Refining a helical minibinder against a YfiR family protein

The target is a YfiR family protein from Acetobacteraceae: MPLLGVVCLLAPLQADATEPPSLRDIEIAGQVLAFQSDHTGGGMTLGVVFNPDSSASRSEAEAILGLIGRGLNVGKIFLTARAIPQGALRDRPDVGALLVTGDVDQALLRTVLAGHHLLCLTRHLDEVAHGACTVAICSKPAVDIVINDANATAADVHFATAFRMMVREI

The starting binder has 70 residues: FNPEVKRRVREINEEAEKGNFARARELLAELEEFIERELSDSEILRAWLKAYRMFRDVVEGMEEEARRAQ

This is the structural model for those sequences.
């Protein structure tokens, strides 16, 4: 008599399940960029940093690149994007700011960002609260903007007073 | 001016975190009025209203997320 077993298909455990990036995330990121310095208009390249060994990180990067496409106007800034695998960060990338996906090596990021006036944005609060990134644009559990003052100081990144008054600081 | 803006922003965040979005919207309108009343230089006012609109967008996003979480 054949053994009948119920096979529960268990998907591989994902360390983190994250909502996909949205145009709102990119629009808020562009607004934050405009508060870093005097904005005269023109183009800025956003370095989208990812961990090639993480499928979630790669998927997040691909989604962000897809949303930006060939370029996206956010206010007075024309954003373009370039993918950067984290291993390529050993030299300061020639971009206006970083948008860092999940599972990126935070010790590496800290050395890359130190004193270089390079803003690090992320959708992942843990990369700001416990990592090297400067500003989190959190979509879970709620939409929020969080700045880490110590990380901003370490990267020598400065923001307009109006921005600092409107965001949560940690 | 700056401490009062920060106090108002904190209160709005507290109400939005509680789910009191009607109250948060009232306080957002009051914050905009306070900024417009207190700042006379048009360039300075423009910069602060830009920051205010970013903050308003964040709060509206919090409300949207709360609706989707049903």
């Amino acid at each position: 008599m054949p053994l009948l077993g119920v096979v529960c298909l268990l998907a591989p455990l994902q360390a983190d399940a994250t909502e996909p990036p949205s145009l709102r995330d990119i629009e808020i990121a562009g607004q934050v960029l405009a508060f870093q310095s005097d904005h005269t208009g023109g183009g800025m390249t956003l370095g989208v940093v990812f961990n090639p060994d993480s499928s979630a990180s790669r998927s997040e990067a691909e989604a962000i690149l897809g949303l930006i496409g060939r370029g996206l106007n956010v206010g007075k800034i024309f954003l373009t994007a370039r993918a950067i695998p984290q291993g390529a960060l050993r030299d300061r990338p020639d971009v206006g700011a970083l948008l860092v996906t999940g599972d990126v090596d935070q010790a590496l990021l800290r050395t890359v960002l130190a004193g270089h006036h390079l803003l690090c944005l992320t959708r992942h609060l843990d990369e700001v609260a416990h990592g090297a990134c400067t500003v989190a644009i959190c979509s879970k559990p709620a939409v929020d903007i969080v700045i880490n003052d110590a990380n901003a100081t370490a990267a020598d990144v400065h923001f307009a007073t109006a921005f600092r008054m409107m965001v949560r600081e940690i | 001016f700056n401490p009062e803006v920060k106090r108002r922003v904190r209160e709005i965040n507290e109400e939005a975190e509680k789910g009191n979005f009607a109250r948060a919207r009232e306080l957002l309108a009051e914050l905009e009025e306070f900024i417009e009343r207190e700042l006379s230089d048009s360039e300075i006012l423009r910069a602060w209203l830009k920051a205010y609109r970013m903050f308003r967008d964040v709060v509206e996003g919090m409300e949207e997320e709360a609706r989707r979480a049903q």

The target site is largely hydrophobic, lined by Phe35, Val143, Ile145, Ala162, Phe163, Met165 and Met166, with polar Arg24, Gln31 and Glu169 alongside. The binder meets it with helices 1 and 3. All structures and outcomes here are model predictions, not experimental results.

Each variant is built on and compared with the baseline, the best design so far. Substituted residues always belong to the binder, and the partners they touch belong to the target.

We begin with alanine in place of Lys18, tyrosine in place of Trp48 and glutamine in place of Met62. Lys18 has no lasting partner. On helix 3, Trp48 covers Thr161, Ala162, Met165 and Met166, while Met62 meets Ala142 and Val143. This form is predicted to grip the target about as tightly, so the baseline stays. Tyr48 keeps only Ala162, but Gln62 adds a hydrogen bond to the Val143 backbone and binder Ala51 reaches Met166. Gains may offset losses.

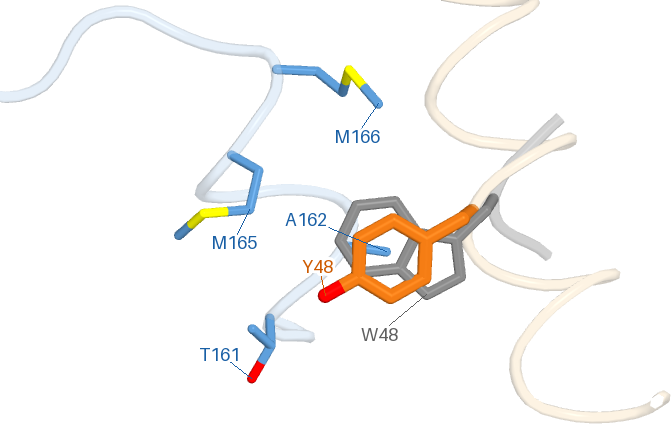
Tyrosine (orange) in place of Trp48 (gray), with target Thr161, Ala162, Met165 and Met166 in blue. In every panel, a dashed line is a polar contact in that particular model; the description keeps to bonds found in a majority of the models.

Next come leucine in place of both Lys6 and Phe55, phenylalanine in place of Leu31 and aspartate in place of Glu60. Lys6, on helix 1, hydrogen bonds to the backbone of Arg164 and Val167, and Phe55, on helix 3, rests against Met166. These substitutions appear to impair predicted binding severely, leaving no reliable pose. Leucine can supply neither lysine's hydrogen bonds nor phenylalanine's broad face, and either loss could matter.

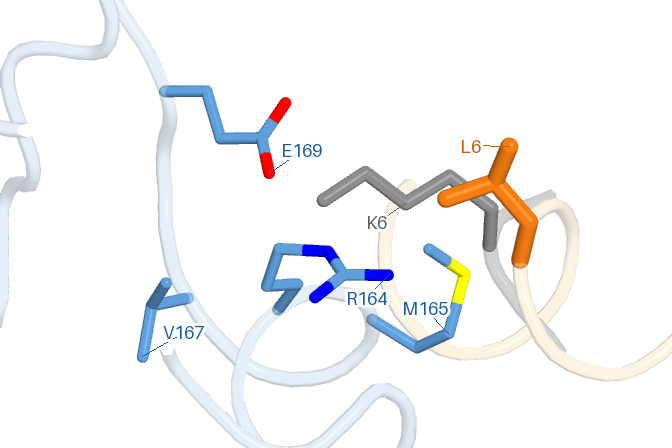
Leucine in place of Lys6, overlaid on the baseline pose beside target Arg164, Met165 and Val167.

Another variant has lysine in place of both Ala51 and Glu65, and leucine in place of Met62. Ala51 nestles against Phe35 and Ala162, while Glu65 grazes Lys140. The binder is expected to hold the target far less firmly and cannot be placed with confidence. A long, charged side chain probably fits poorly into alanine's hydrophobic niche.

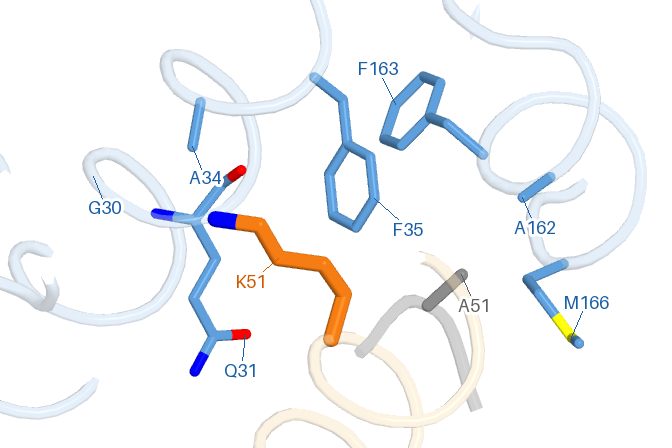
Lysine in place of Ala51, overlaid near target Phe35, Ala162 and Phe163.

Now take tyrosine in place of both Met54 and Phe55, with glutamine in place of Gly61. Met54 reaches among Gln31, Phe35, Ile145 and Phe163, and Gly61 skims Arg24. The modelled grip is much looser, with no dependable pose. Burying tyrosine hydroxyls without hydrogen-bond partners may be costly.

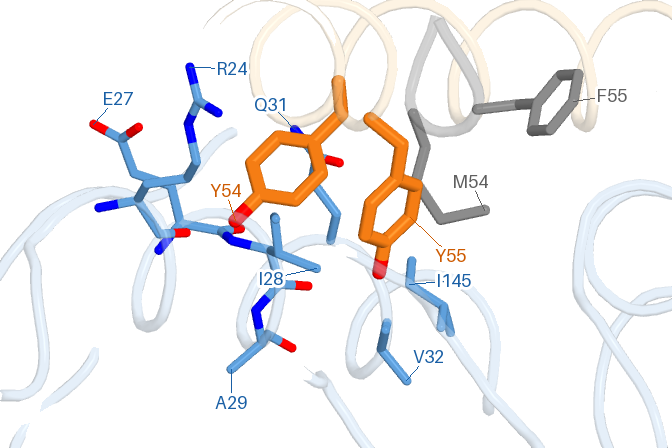
Tyrosines in place of Met54 and Phe55, overlaid near target Ile28, Gln31 and Ile145.

Tryptophan in place of Asn13, lysine in place of Ile35 and glutamine in place of Glu65 alter residues that only brush Arg168, Met166 and Lys140, respectively. Predicted binding suffers greatly, and the pose is uncertain. Such faint contacts explain little, though a charge at binder position 35, in helix 2, might disturb the fold.

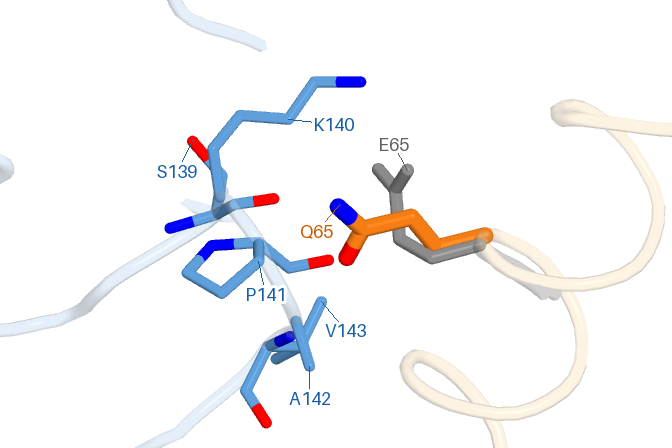
Glutamine in place of Glu65, overlaid near target Lys140 and Ala142.

Consider valine in place of Glu17, alanine in place of Lys50 and isoleucine in place of Ala51. Glu17 forms a salt bridge with Arg168, and the other two lie against target Phe35. The computed hold is far weaker, without a trustworthy pose. Branched isoleucine may crowd a space suited to alanine, while the other changes remove charge and packing surface.

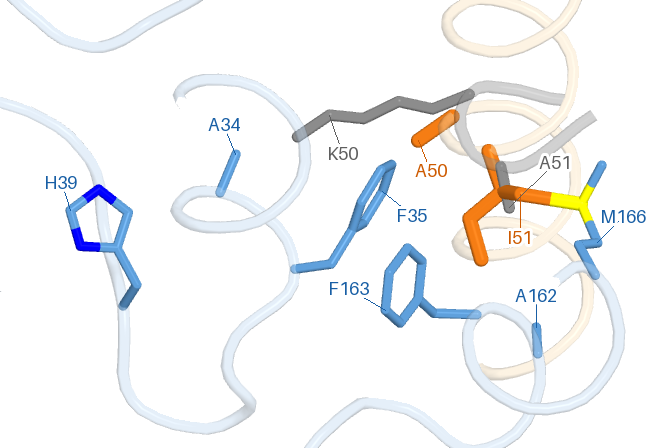
Isoleucine in place of Ala51 and alanine in place of Lys50, with target Phe35 and Ala162.

The next variant carries arginine in place of both Lys50 and Glu65, and serine in place of Met54, altering two neighbors of target Phe35. It is predicted to grip much less tightly, and no clear pose emerges. Small, polar serine probably leaves methionine's hydrophobic space unfilled.

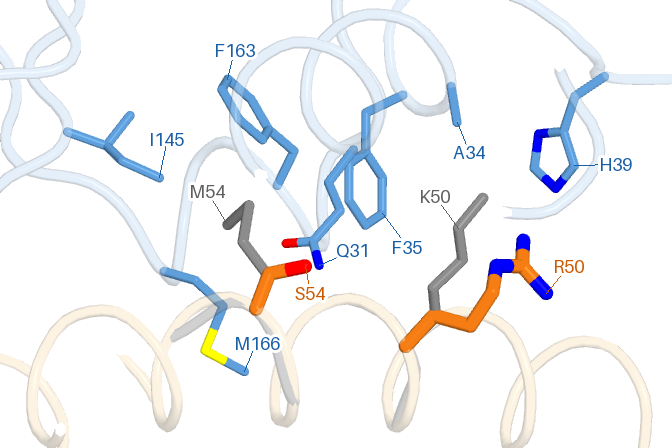
Serine in place of Met54 and arginine in place of Lys50, overlaid near target Phe35 and Ile145.

Phenylalanine in place of Val9 comes with lysine in place of Glu17, methionine in place of Tyr52 and alanine in place of Val58. Val9 contacts Met166, which Tyr52 grazes, and Val58 contacts Val143. These changes appear to impair modelled binding sharply, leaving the pose unresolved. Crowding at position 9 and a gap at 58 are both plausible.

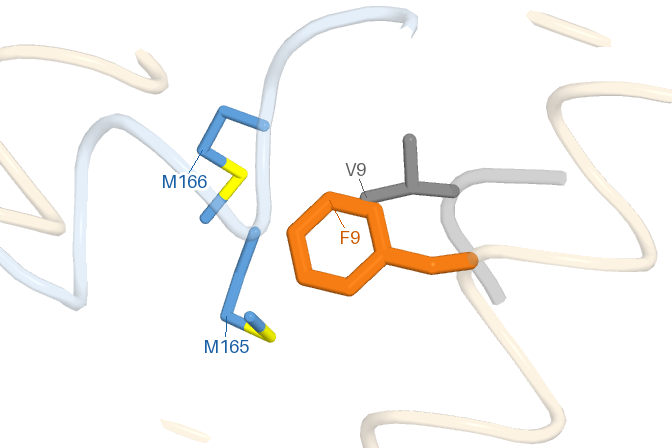
Phenylalanine in place of Val9, overlaid near target Met165 and Met166.

Isoleucine in place of Val9, glycine in place of Glu17, proline in place of Lys50 and leucine in place of Glu65 alter contacts with target Met166, Arg168 and Phe35. The binder is expected to hold far less firmly, with no reliable placement. Glycine and proline tend to destabilize helices, so both binding helices may suffer.

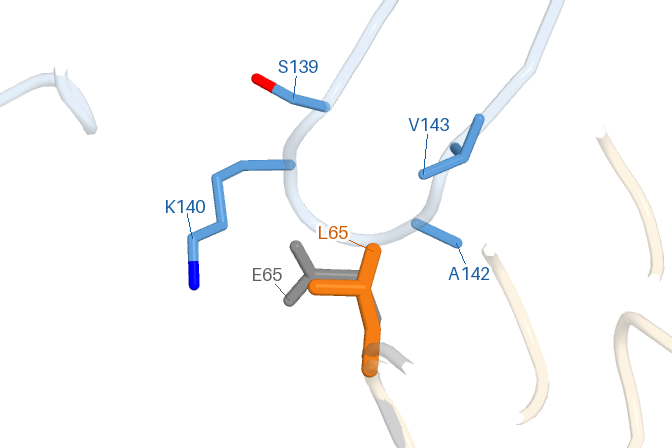
Leucine in place of Glu65, overlaid near target Lys140 and Val143.

Next are valine in place of Ile35, serine in place of Lys50, leucine in place of Phe55 and threonine in place of Val58. The latter three positions meet target Phe35, Met166 and Val143. The predicted grip is much weaker and the pose unclear. Smaller or more polar side chains likely cover this hydrophobic surface less well.

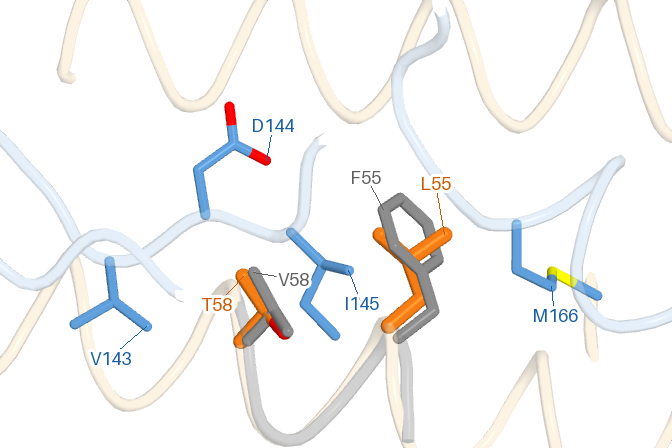
Threonine in place of Val58 and leucine in place of Phe55, overlaid near target Val143 and Met166.

Serine in place of Asn2, which leans on Met165, is joined by tyrosine in place of Gly61 and isoleucine in place of Met62. Computed binding falls steeply, and the binder finds no convincing pose. Added bulk and branching might keep helix 3 from settling beside target Arg24 and Val143.

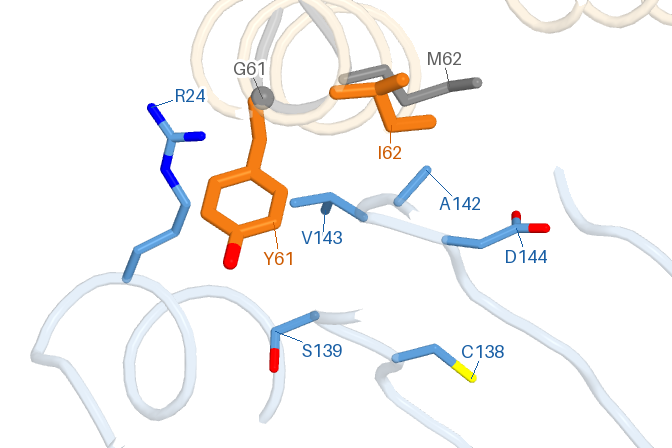
Isoleucine in place of Met62 and tyrosine in place of Gly61, overlaid near target Arg24 and Val143.

Serine in place of Met54, aspartate in place of Val58 and isoleucine in place of Met62 change successive helical turns facing target Ile145, Val143 and Ala142. The modelled hold is far less firm, with no settled pose. Aspartate would be costly to strip of water against Val143, and serine offers little packing.

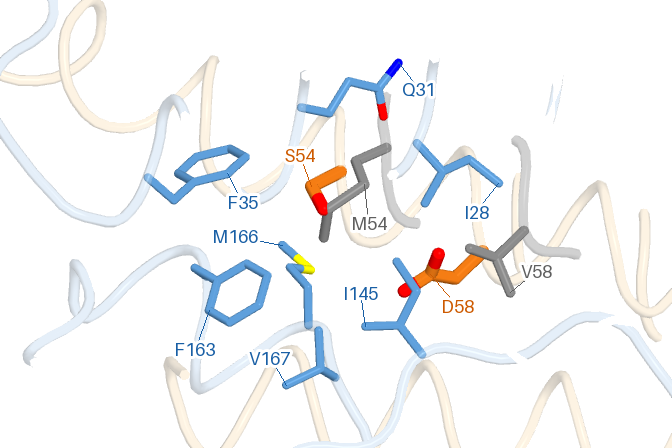
Serine in place of Met54 and aspartate in place of Val58, overlaid near target Ile145 and Phe163.

Now try tryptophan in place of Glu17, glycine in place of Lys50, phenylalanine in place of Tyr52 and glutamate in place of Asp57, which lightly touches Arg24 and Gln31. This form is predicted to grip less tightly. Glu57 gains a hydrogen bond to Gln31, but Trp17 loses the Arg168 salt bridge and Gly50 scarcely reaches Phe35. Phe52 still grazes Met166. The losses, perhaps with glycine's flexibility, seem to outweigh the new bond.

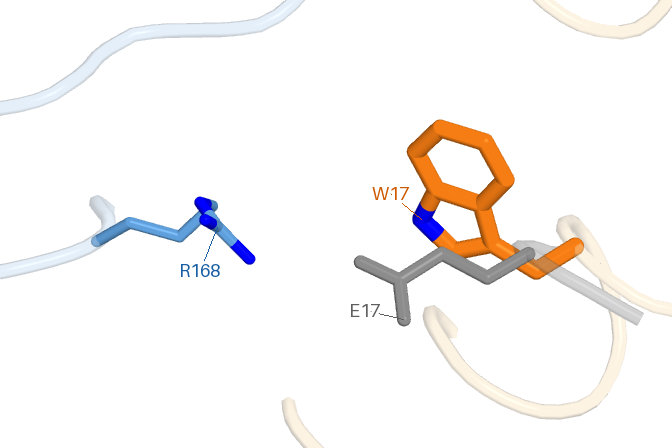
Tryptophan in place of Glu17, with target Arg168.

Another variant has leucine in place of both Ala47 and Glu65, and phenylalanine in place of both Trp48 and Met54. Ala47 just brushes Ala162, beside the broad footprint of Trp48. The combination appears to impair predicted binding heavily. Without a credible pose, contacts cannot show which substitution is responsible.

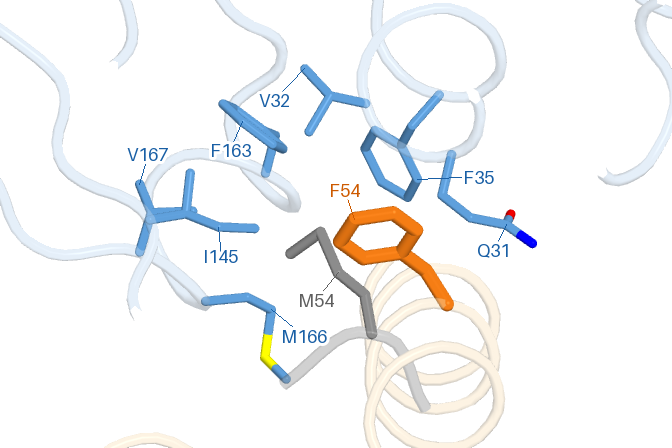
Phenylalanine in place of Met54, with target Gln31, Phe35, Ile145 and Phe163.

Lysine in place of both Asn2 and Leu31 accompanies glutamate in place of Asp57. Asn2 meets Met165, and Leu31, on helix 2, hardly reaches Met166. The expected hold is much weaker and the placement doubtful. Lysine at binder position 31 may disrupt packing between the helices.

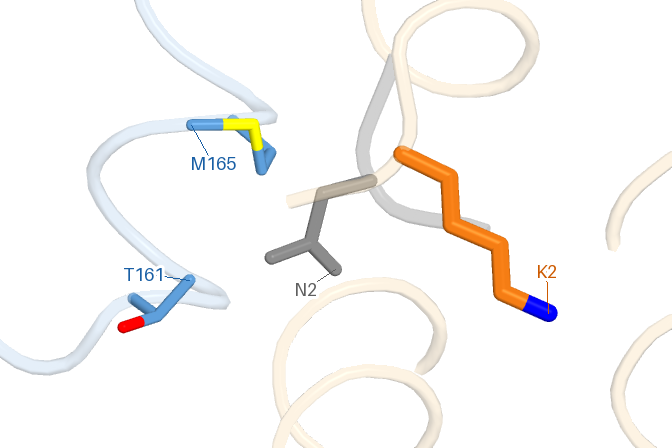
Lysine in place of Asn2, overlaid near target Thr161 and Met165.

Tyrosine in place of Glu17 and valine in place of both Ala51 and Met54 alter partners of target Arg168 and Phe35. This form is computed to grip far less tightly, with no dependable pose. Valine may be too wide for position 51 yet too short for 54.

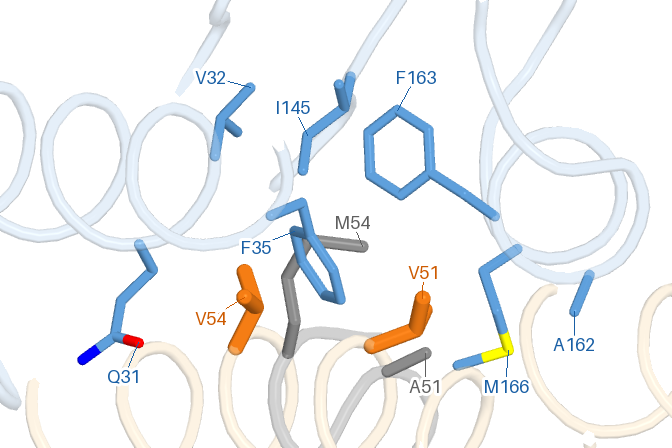
Valines in place of Ala51 and Met54, with target Phe35, Ile145 and Ala162.

Next come proline in place of Ala47, tyrosine in place of Trp48 and phenylalanine in place of Met54. The first two positions face Ala162, and the third the pocket around Phe163. These substitutions appear to improve predicted binding, and all three enter the baseline.

Phe54 keeps methionine's partners and adds Ile28, suggesting that the ring fills the pocket better. Pro47 only brushes Ala162, and Tyr48 again retains that partner alone. Binder Lys6 gains a salt bridge with Glu169, and Ala51 reaches Met166. Phe54 also occurred in a much poorer variant, so any benefit seems to depend on its companions.

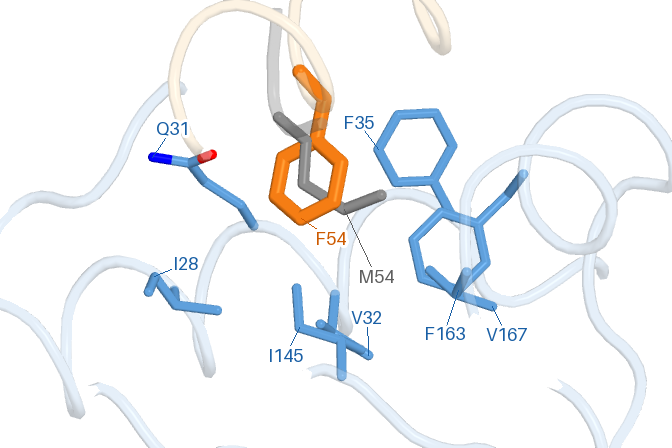
Phenylalanine in place of Met54, with target Ile28, Gln31, Phe35, Ile145 and Phe163.

Onto this baseline go arginine in place of both Lys6 and Glu17, serine in place of Pro47 and glutamine in place of Met62. Lys6 pairs with Glu169, Glu17 now only skims Ala142 and Arg168, and Met62 lies against Ala142 and Val143. The binder is predicted to hold the target more firmly, and all four are carried forward.

Arg6 keeps Met165 and the Glu169 salt bridge but loses lysine's backbone hydrogen bonds. Arg17 has no steady partner, and Ser47 grazes Ala160 and Ala162. Gln62 stays against Ala142 and hydrogen bonds to the Val143 backbone. That bond may help, as may removing a helical proline, though Gln62 also appeared in a variant with no net gain.

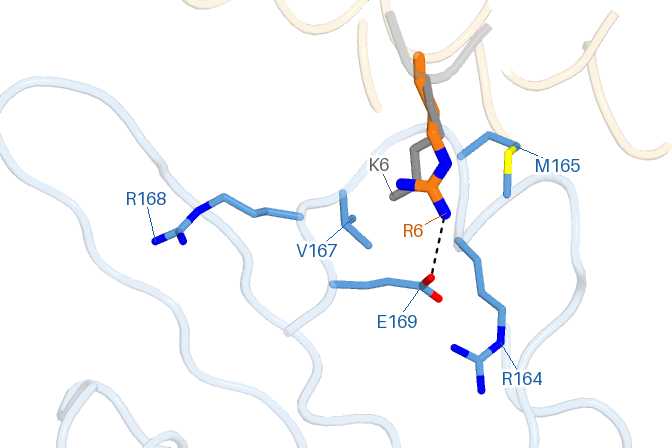
Arginine in place of Lys6, with target Arg164, Met165 and Glu169.

Now consider aspartate in place of Val5, methionine in place of Phe55 and arginine in place of Gln62. Val5 and Phe55 both press against Met166, while Gln62 bonds to Val143. This form is predicted to grip far less tightly and lacks a reliable pose, so the baseline stays. A charge beside Met166 is probably unfavorable, and arginine may not reproduce glutamine's bond.

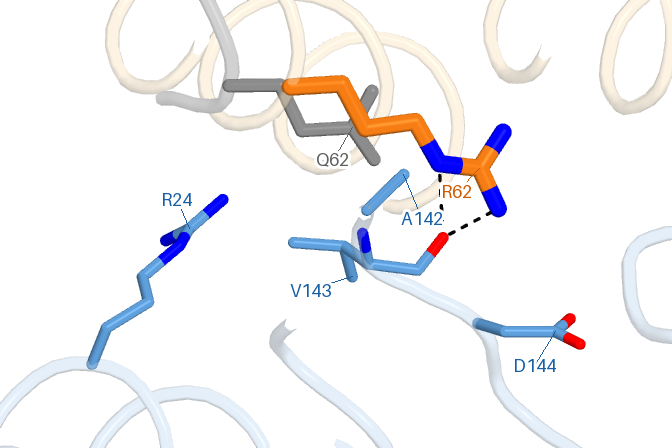
Arginine in place of Gln62, with target Arg24, Ala142, Val143 and Asp144.

The best design overall, predicted to bind better than the start, carries Arg6, Arg17, Ser47, Tyr48, Phe54 and Gln62: FNPEVRRRVREINEEARKGNFARARELLAELEEFIERELSDSEILRSYLKAYRFFRDVVEGQEEEARRAQ

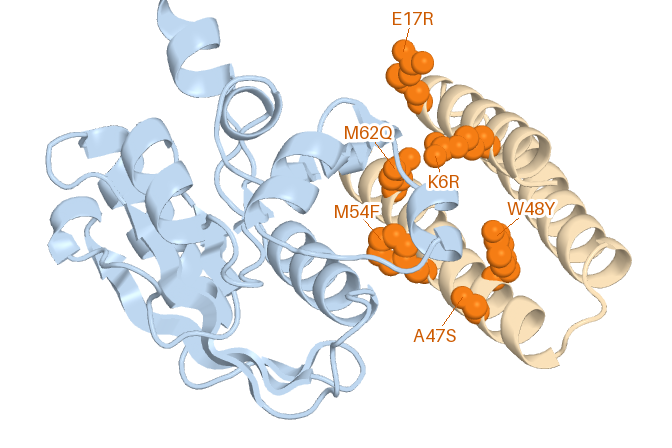
The final complex, with the target pale blue, the binder pale orange and side chains that differ from the start as orange spheres.

The predictions favor a closely fitted hydrophobic face, although no substitution was tested alone. On binder helix 3, that means phenylalanine at 54 in the pocket of target Ile28, Gln31, Phe35, Ile145 and Phe163, tyrosine at 48 and small alanine at 51 against Ala162, and valine at 58 against Val143. Binder Val5, Val9 and Phe55 surround target Met166.

Around that face, the predictions favor polar side chains with partners: a positive charge at binder position 6 for Glu169, lysine at 50 for Phe35 and the Ala34 backbone, glutamine at 62 for the Val143 backbone, and glutamate at 65, which forms a salt bridge with Arg24 in the final model. They argue against enlarging Ala51 or Val9, replacing Phe55, putting small or polar residues at 54 or 58, and adding charge at the binder's hydrophobic positions.